The target is the tail assembly chaperone E/41/14-like protein from Comamonadaceae.

Target sequence: MSTSTATPSAVPSADVTADSTPAAELHPNTVVLDFPVMRGTETIKSVTLRKPNAGALRGIKLTELLQMDVGSLQLLLPRVTTPTLLRHEVEGLDPADLTALGTELVSFFVRRSIREEFQTT

Starting antibody Fv, numbered sequentially along each chain: VH: QVQLVQSGAEVKKPGASVKVSCKASGYTFTDYFINWMRQAPGQGLEWMGWINFDDGETTYADKFQGRVTFTLDTSISTAYMELSRLRSDDTAVYYCARDVPALVQPLGLLIIWGQGTLVTVSS VL: DVVMTQSPLSLPVTLGQPASISCRSSQSREHIPNSAFLHWYLQKPGQSPQLLIYLIRYRFSGVPDRFSGSGSGTDFTLKISRVEAEDVGVYYCMQAIGGLLTFGQGTKLEIK

In silico complex, binder last:
Amino acid sequence: MSTSTATPSAVPSADVTADSTPAAELHPNTVVLDFPVMRGTETIKSVTLRKPNAGALRGIKLTELLQMDVGSLQLLLPRVTTPTLLRHEVEGLDPADLTALGTELVSFFVRRSIREEFQTT
Amino acid sequence: QVQLVQSGAEVKKPGASVKVSCKASGYTFTDYFINWMRQAPGQGLEWMGWINFDDGETTYADKFQGRVTFTLDTSISTAYMELSRLRSDDTAVYYCARDVPALVQPLGLLIIWGQGTLVTVSS
Amino acid sequence: DVVMTQSPLSLPVTLGQPASISCRSSQSREHIPNSAFLHWYLQKPGQSPQLLIYLIRYRFSGVPDRFSGSGSGTDFTLKISRVEAEDVGVYYCMQAIGGLLTFGQGTKLEIK
């Protein structure tokens, strides 16, 4: 069984905690893939998403993204993932993993809205 | 704080109509949705539809299409649900709830709920 | 058209023990990404429902970390790691697809 990490970190010290509970060790906005992406000898086991800016959303309709449109996700994910997922890798994702990544993206828009509503006085 | 306050309990006869109000109190954001649900005694929640508070656009669940109407009076921050041709199985607690806006459509994030309005339909 | 099926419908649990509630959507697998708008609500006795978990796995503000959500595709799970007396009530999953909301039947959690 391969114990190599797919974490975006270039430093191997992050893997010394690989046997820890996944929820306690997850960085914010990180998705652990159910079906890791194989890239030659490298295996990507998890992907960290960054909040899209206006440039990353170029060519993407927000209404379609918020409905989890597959085409929109395929355009956006290479722009906002660490390690960067290539287009053919996104096209090959298991539907469960695509859903997890899409949910994390949508949560950037929803979580801020929720916080702003509760912070009003 | 933001609250949704609903009108009081009603008793109606079969064939009548009922109109339940849902008033937003406190300061509110623009561009939000009001969802309507009901819950028959001892039963689960049932979604009836929503109204866009900004422009009055509505969507009705198929089961209620043709019997339910949602309206607004934005001057008093109030949404209304009217259900016509009442039957005894329309006896339920009716809830309004505010959906969190996610730019362009409701996501079903019902954070703020009214206290509920009991509507009893009996002869 | 979407039907949300919860299991079990009645869940007696001993204080301090885990609980698990499943929710299955009738949504086609072809639309799996759209199934991500899956939320969990708790209705405590005599109260209006309250949001517990949103977008499958995120806890709403103030929800204890003993609650967790998971799932993908058409199958979703709410877990309570250690049930407390305040957790009594009816749990609903709800899915929003294309602006149409569908609640599951509810799972009544009771302390036995």
């Amino acid at each position: 069984m391969s114990t190599s990490t797919a974490t975006p970190s270039a430093v191997p010290s992050a893997d010394v905690t690989a046997d820890s509970t996944p929820a306690a060790e997850l960085h914010p906005n990180t998705v652990v893939l159910d079906f890791p992406v194989m890239r030659g000898t490298e295996t990507i086991k998890s992907v960290t998403l960054r909040k899209p800016n206006a440039g990353a959303l170029r060519g993407i309709k927000l209404t379609e993204l918020l409905q989890m449109d597959v085409g929109s996700l395929q355009l956006l994910l290479p722009r906002v993932t660490t390690p960067t997922l290539l287009r053919h890798e996104v096209e090959g994702l298991d539907p469960a993993d695509l859903t997890a990544l899409g949910t994390e993206l949508v949560s950037f828009f929803v979580r801020r809205s929720i916080r702003e509503e509760f912070q009003t006085t | 704080q933001v609250q949704l306050v609903q009108s009081g309990a009603e008793v109606k006869k079969p064939g009548a109509s009922v109109k339940v109000s849902c008033k937003a109190s406190g300061y509110t954001f623009t561009d939000y949705f009001i969802n309507w649900m009901r819950q028959a005694p001892g039963q689960g929640l049932e979604w009836m539809g929503w109204i866009n508070f900004d422009d009055g656009e509505t969507t009705y669940a198929d089961k209620f299409q043709g019997r339910v109407t949602f309206t607004l009076d934005t001057s008093i921050s109030t949404a209304y649900m009217e259900l016509s041709r009442l039957r005894s199985d329309d006896t339920a607690v009716y809830y309004c709830a505010r959906d969190v806006p996610a730019l362009v459509q409701p996501l079903g994030l019902l954070i703020i709920w009214g206290q509920g309005t009991l509507v009893t339909v009996s002869s | 058209d979407v039907v949300m099926t919860q299991s079990p419908l009645s869940l007696p649990v001993t204080l301090g023990q885990p609980a698990s509630i499943s929710c299955r959507s009738s949504q086609s697998r072809e639309h799996i990404p759209n199934s991500a708008f899956l939320h969990w609500y708790l209705q405590k006795p005599g109260q209006s429902p309250q949001l517990l978990i949103y977008l499958i796995r995120y806890r709403f503000s103030g929800v204890p970390d003993r609650f967790s959500g998971s799932g993908s595709g058409t199958d979703f799970t709410l877990k309570i790691s250690r049930v407390e007396a305040e957790d009594v009530g009816v749990y609903y999953c709800m899915q929003a697809i294309g602006g149409l909301l569908t609640f599951g039947q509810g799972t009544k959690l009771e302390i036995k």

All structures and outcomes here are computed predictions, and none has been checked by experiment.

## VH p.Phe29Tyr

VH Phe29, in CDR-H1, has no consistent contact with the target. With tyrosine here, the mutant ranks about level with the starting design, which remains the template (the best design so far). The new side chain only grazes target Thr120, probably too little to matter.

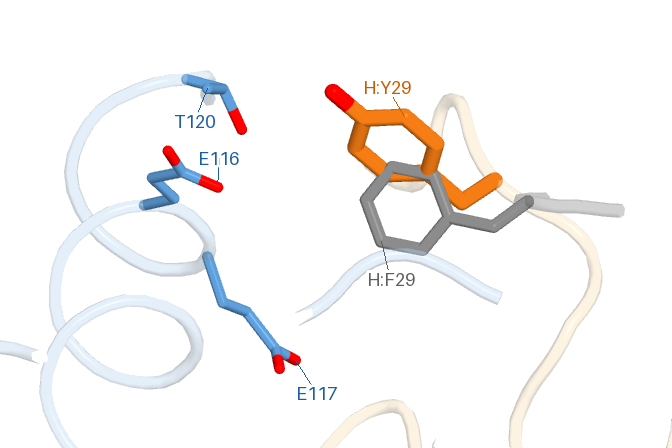
VH p.Phe29Tyr near target Glu116, Glu117 and Thr120, with the old side chain gray, the new one orange and target residues blue. These views use one predicted model apiece and draw its polar contacts as dashes; a bond that most other predictions lack is treated as absent in the text.

## VL p.Tyr54Glu

Glutamate replaces framework residue VL Tyr54, which lies against target Val110, Arg111 and Ile114. Computed binding goes down, and the template is retained. The mutant cannot be placed reliably on the target, so its contacts are unknown. A carboxylate is presumably a poor cover for valine and isoleucine, even with an arginine nearby.

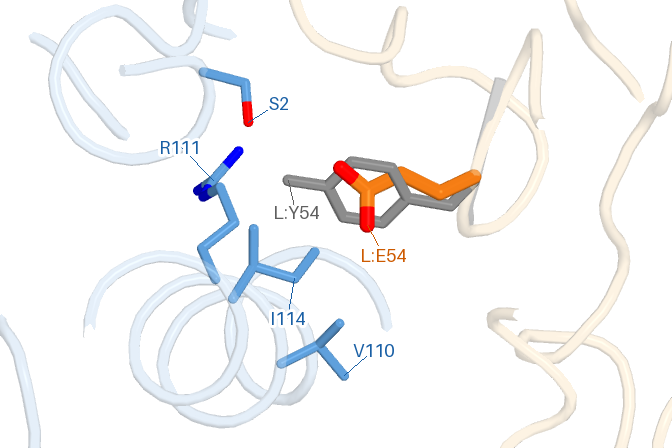
VL p.Tyr54Glu with target Val110, Arg111 and Ile114.

## VH p.Val104Phe

This replacement enlarges VH Val104, a CDR-H3 residue resting on target Thr63. The mutant ranks far higher and becomes the template. The ring reaches target Leu66, Phe109 and Val110, while VH Leu109 loses its own contact with that valine. Filling this hydrophobic patch with a large nonpolar side chain likely explains the gain.

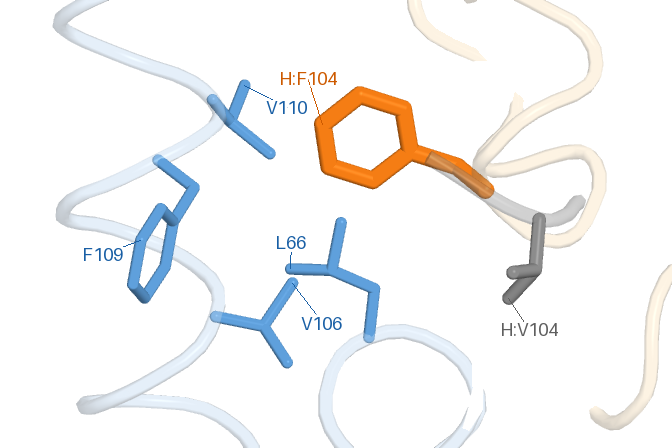
VH p.Val104Phe with target Leu66, Val106, Phe109 and Val110, the old binder overlaid on the new pose.

## VH p.Tyr32Phe and VL p.Tyr58Asn

VH Tyr32 only brushes target Glu117, whereas VL Tyr58 hydrogen-bonds to target Glu104 and leans on Arg111. With both replaced, the modelled interface deteriorates sharply, and neither change is kept. VH Phe32 has no stable partner, and VL Asn58 hydrogen-bonds to target Arg111 instead of Glu104. VH Leu103 also loses target Thr63, and VH Phe104 loses target Phe109 and Val110. Removing the VL tyrosine is a plausible cause, but the two effects cannot be separated.

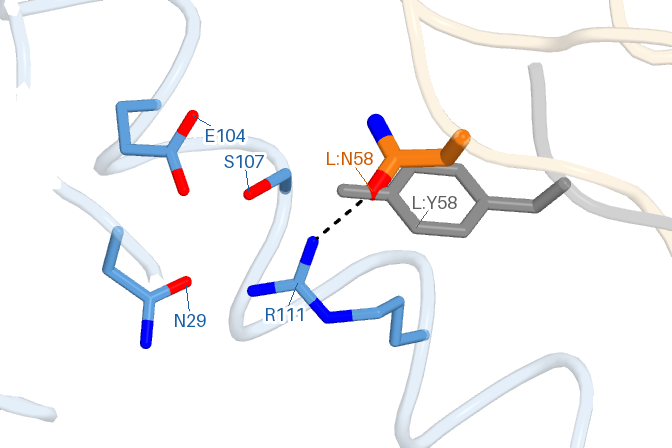
VL p.Tyr58Asn with target Glu104, Ser107 and Arg111.

## VH p.Val100Leu

Leucine takes the place of VH Val100, which makes no persistent target contact from CDR-H3. This mutant scores above the template and succeeds it. The pose shifts, the leucine meets target Ser113 and Ile114, and VL Phe60 parts from target Phe118. The extra reach probably lets a nonpolar side chain cover more of the helix.

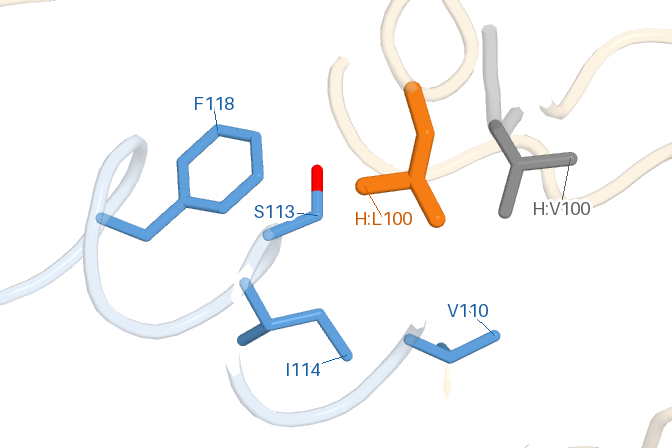
VH p.Val100Leu with target Val110, Ser113, Ile114 and Phe118.

## VL p.Arg57Phe

VL Arg57, in CDR-L2, forms a salt bridge with target Glu104. Phenylalanine leaves computed binding about the same and is not adopted. In a shifted pose, the ring sits on target Thr103. VH Val2, Pro101 and Ile111 pick up target Phe118, Glu117 and Ile114, respectively, while VH Tyr32 loses a hydrogen bond to target Glu117. Added packing may offset the lost polar interactions.

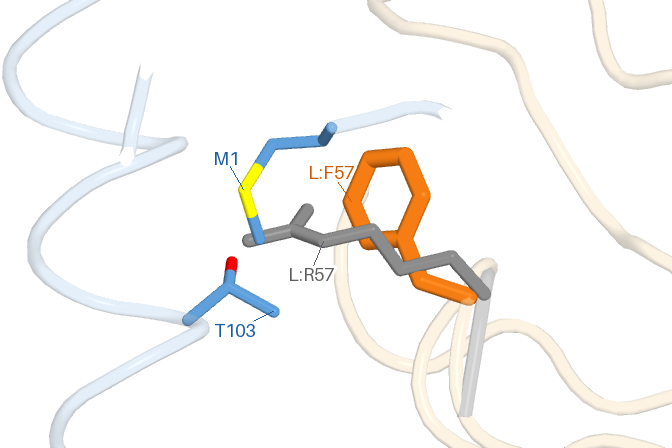
VL p.Arg57Phe with target Met1 and Thr103, the old binder overlaid on the new pose.

## VL p.Ala36Gly

This replacement removes the methyl group of VL Ala36, a CDR-L1 residue packed against target Thr103. The modelled interface improves, and glycine is carried forward. It hardly touches the threonine, but the binder resettles: VL Leu55 gains target Thr103 and VH Leu107 gains target Val106 and Val110, though VH Tyr32 loses its hydrogen bond to target Glu117. A smaller, more flexible residue may let these leucines approach the helix.

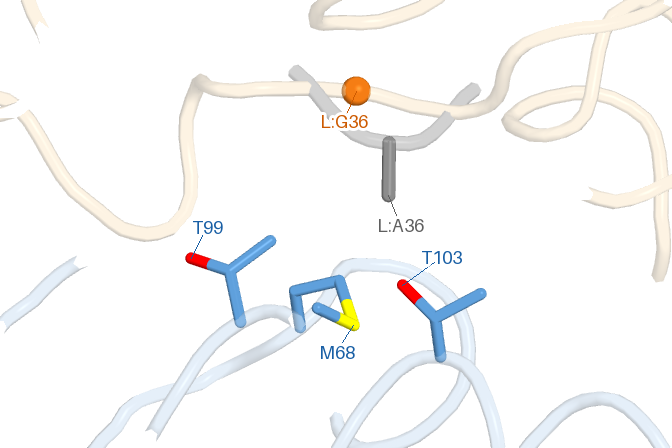
VL p.Ala36Gly with target Met68, Thr99 and Thr103.

## VH p.Pro101Asp

VH Pro101, in CDR-H3, makes only glancing contact with target Ser113. The aspartate mutant scores far below the template and is dropped. The local contact is similar, but the pose moves. VH Leu103, Phe104 and Pro106 lose target Thr63, Val110 and Gln67, respectively, while VH Leu100 and Leu109 gain packing. Proline may hold the loop in shape, or a charge may be poorly tolerated here.

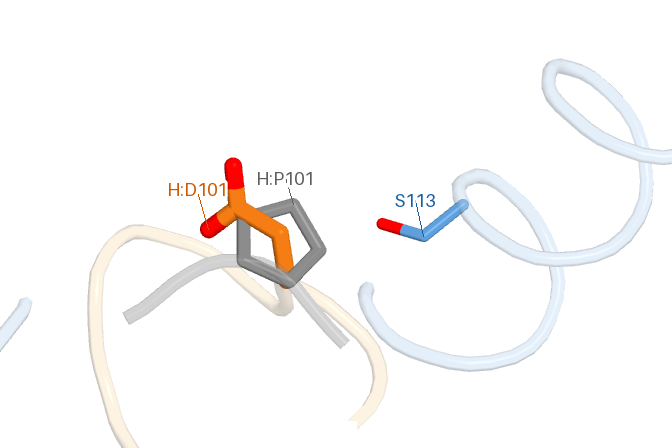
VH p.Pro101Asp beside target Ser113.

## VH p.Phe104Glu

Glutamate replaces VH Phe104, which now nestles among target Leu66, Phe109, Val110 and Ser113. Computed binding goes down steeply, so phenylalanine stays. The glutamate lies against target Thr63 in an altered pose. VH Leu103, Pro106 and Leu107 lose contacts, although VH Leu100 and Gln105 gain some. As the comparison with valine also suggests, the patch seems to need both bulk and hydrophobicity.

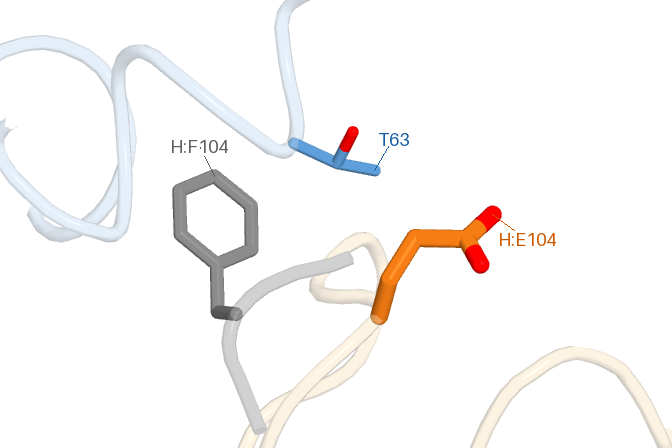
VH p.Phe104Glu with target Thr63, the old binder overlaid on the new pose.

## VL p.Pro33Leu and p.Ile56Val

VL Pro33 skims target Met68 and Thr99, and VL Ile56 has no regular target partner. Replacing both leaves the ranking essentially unchanged, and the template stands. VL Leu33 packs against target Leu98 and Thr99, while VL Val56 remains unengaged. The pose shifts, and VL Ser72 loses a hydrogen bond to target Asp34, so gains and losses may cancel.

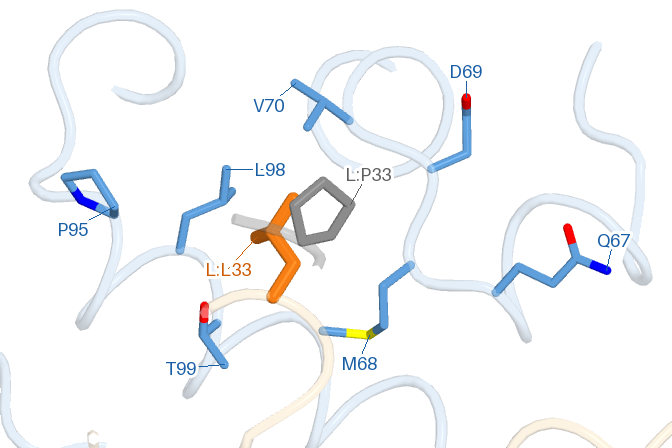
VL p.Pro33Leu with target Met68, Pro95, Leu98 and Thr99.

## VH p.Leu100Asp and VL p.Ser35Asp

In the current template, VH Leu100 lightly touches target Val110, Ser113 and Ile114, and VL Ser35 just reaches target Thr99. With aspartate at both positions, the mutant ranks far lower and is set aside. No dependable pose emerges. Burying charge against a largely nonpolar surface could be costly, but neither replacement can be blamed individually.

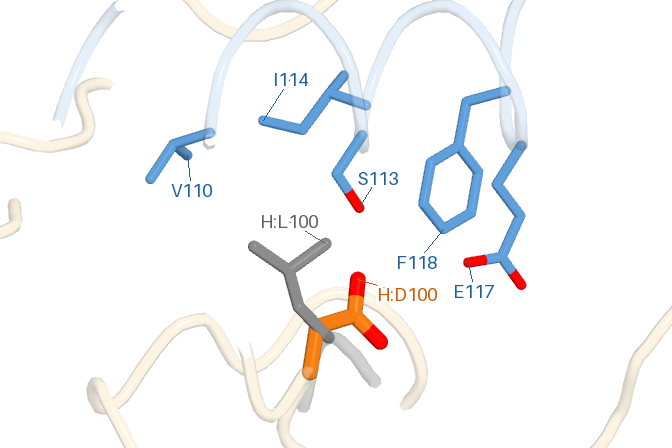
VH p.Leu100Asp overlaid on the template's pose, with target Val110, Ser113, Ile114, Glu117 and Phe118.

## VL p.Ser61Thr

Threonine adds a methyl group to VL Ser61, which contacts target Gln119 from CDR-L2. The mutant scores roughly on a par with the template and is not taken forward. The threonine only brushes target Ile114 and Phe118, suggesting that this peripheral position contributes little with either side chain.

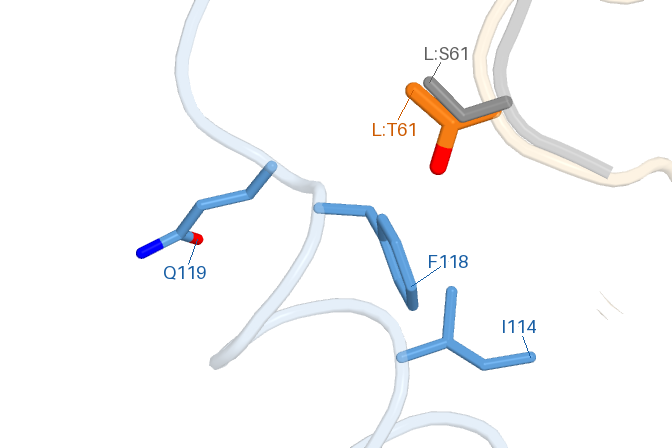
VL p.Ser61Thr with target Ile114, Phe118 and Gln119.

## VL p.Pro33Leu and p.Asn34Gln

VL Pro33, in marginal contact with target Met68 and Thr99, is now replaced along with VL Asn34, which has no lasting target contact. Computed binding goes up, and both replacements enter the template. VL Leu33 again meets target Leu98 and Thr99, and VL Ser72 again loses its bond to target Asp34. VL Gln34 hydrogen-bonds to the backbone of target Gln67 and rests on Met68. Since the earlier leucine pairing was neutral, the longer amide may make the difference, though it is not tested alone.

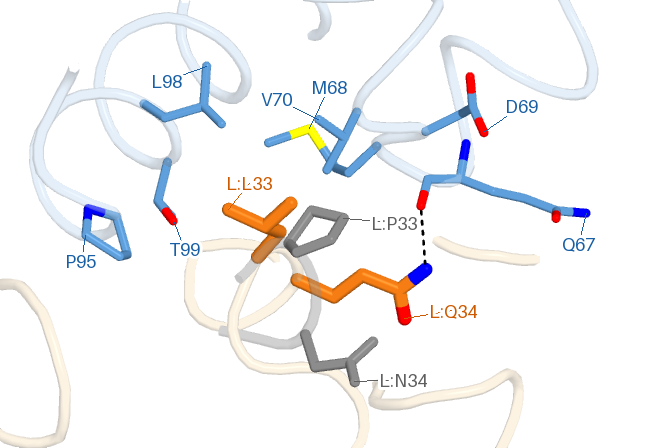
VL p.Pro33Leu and p.Asn34Gln with target Gln67, Met68, Leu98 and Thr99.

## VL p.Leu55Asn and p.Phe60Tyr

In CDR-L2, VL Leu55 covers target Thr103, Ser107 and Val110, and VL Phe60 covers target Ile114 and Phe118. When both become more polar, the modelled interface deteriorates greatly, and the template is kept. VL Asn55 hydrogen-bonds to the backbone of target Thr103, and VL Tyr60 retains only target Ile114. Contacts also rearrange elsewhere, with VL Gln34 losing target Gln67 and Met68. Reduced hydrophobic packing likely outweighs the gains, although each replacement's share is unknown.

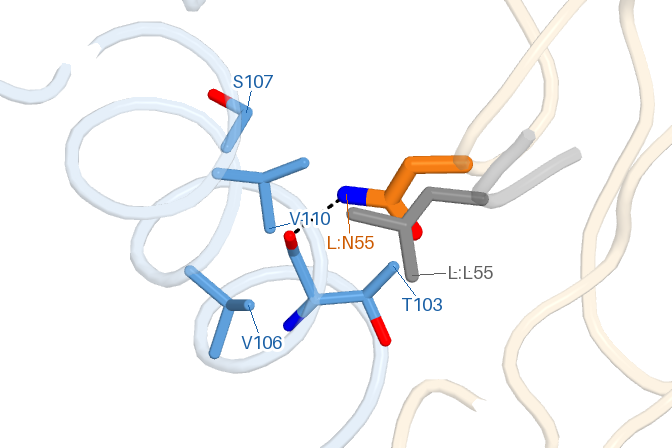
VL p.Leu55Asn with target Thr103, Val106, Ser107 and Val110.

## Final design and target preferences

The best design ranks far higher than the start and has a confidently predicted interface. It carries VH p.Val100Leu and p.Val104Phe, together with VL p.Pro33Leu, p.Asn34Gln and p.Ala36Gly.

Final sequence: VH: QVQLVQSGAEVKKPGASVKVSCKASGYTFTDYFINWMRQAPGQGLEWMGWINFDDGETTYADKFQGRVTFTLDTSISTAYMELSRLRSDDTAVYYCARDLPALFQPLGLLIIWGQGTLVTVSS VL: DVVMTQSPLSLPVTLGQPASISCRSSQSREHILQSGFLHWYLQKPGQSPQLLIYLIRYRFSGVPDRFSGSGSGTDFTLKISRVEAEDVGVYYCMQAIGGLLTFGQGTKLEIK

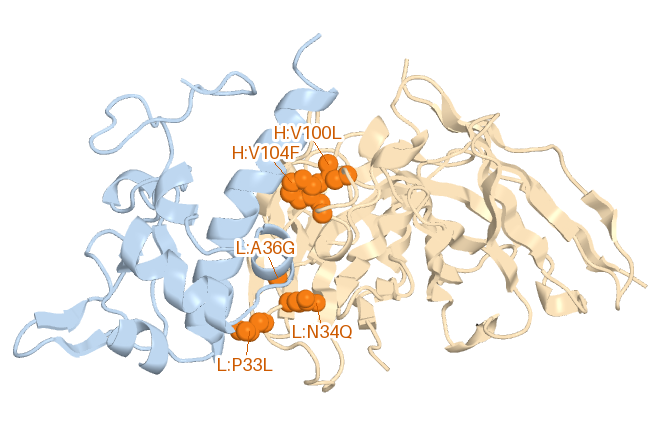
The final complex, with the target pale blue, the binder pale orange and side chains that differ from the start shown as orange spheres.

The predictions favor hydrophobic coverage of the target's helices, above all a large nonpolar ring at VH 104 against target Leu66, Phe109 and Val110. VH Leu103 and Leu107 extend that surface, while VL Tyr54, Leu55 and Phe60 follow the target from Thr103 to Phe118. Leucine is preferred at VH 100, as are proline at VH 101 and glycine at VL 36, the latter two perhaps for shape and fit. VL Leu33 and Gln34 are favored as a pair.

Polar contacts border this core. VH Arg98 pairs with target Glu117, and VL Arg57 and Tyr58 engage target Glu104, although phenylalanine serves about as well at VL 57.

The predictions argue against acidic residues at VH 101, VH 104 and VL 54. They also disfavor three combinations: aspartates at VH 100 and VL 35, VH Phe32 with VL Asn58, and VL Asn55 with VL Tyr60. In the last two, a new hydrogen bond does not appear to make up for lost packing.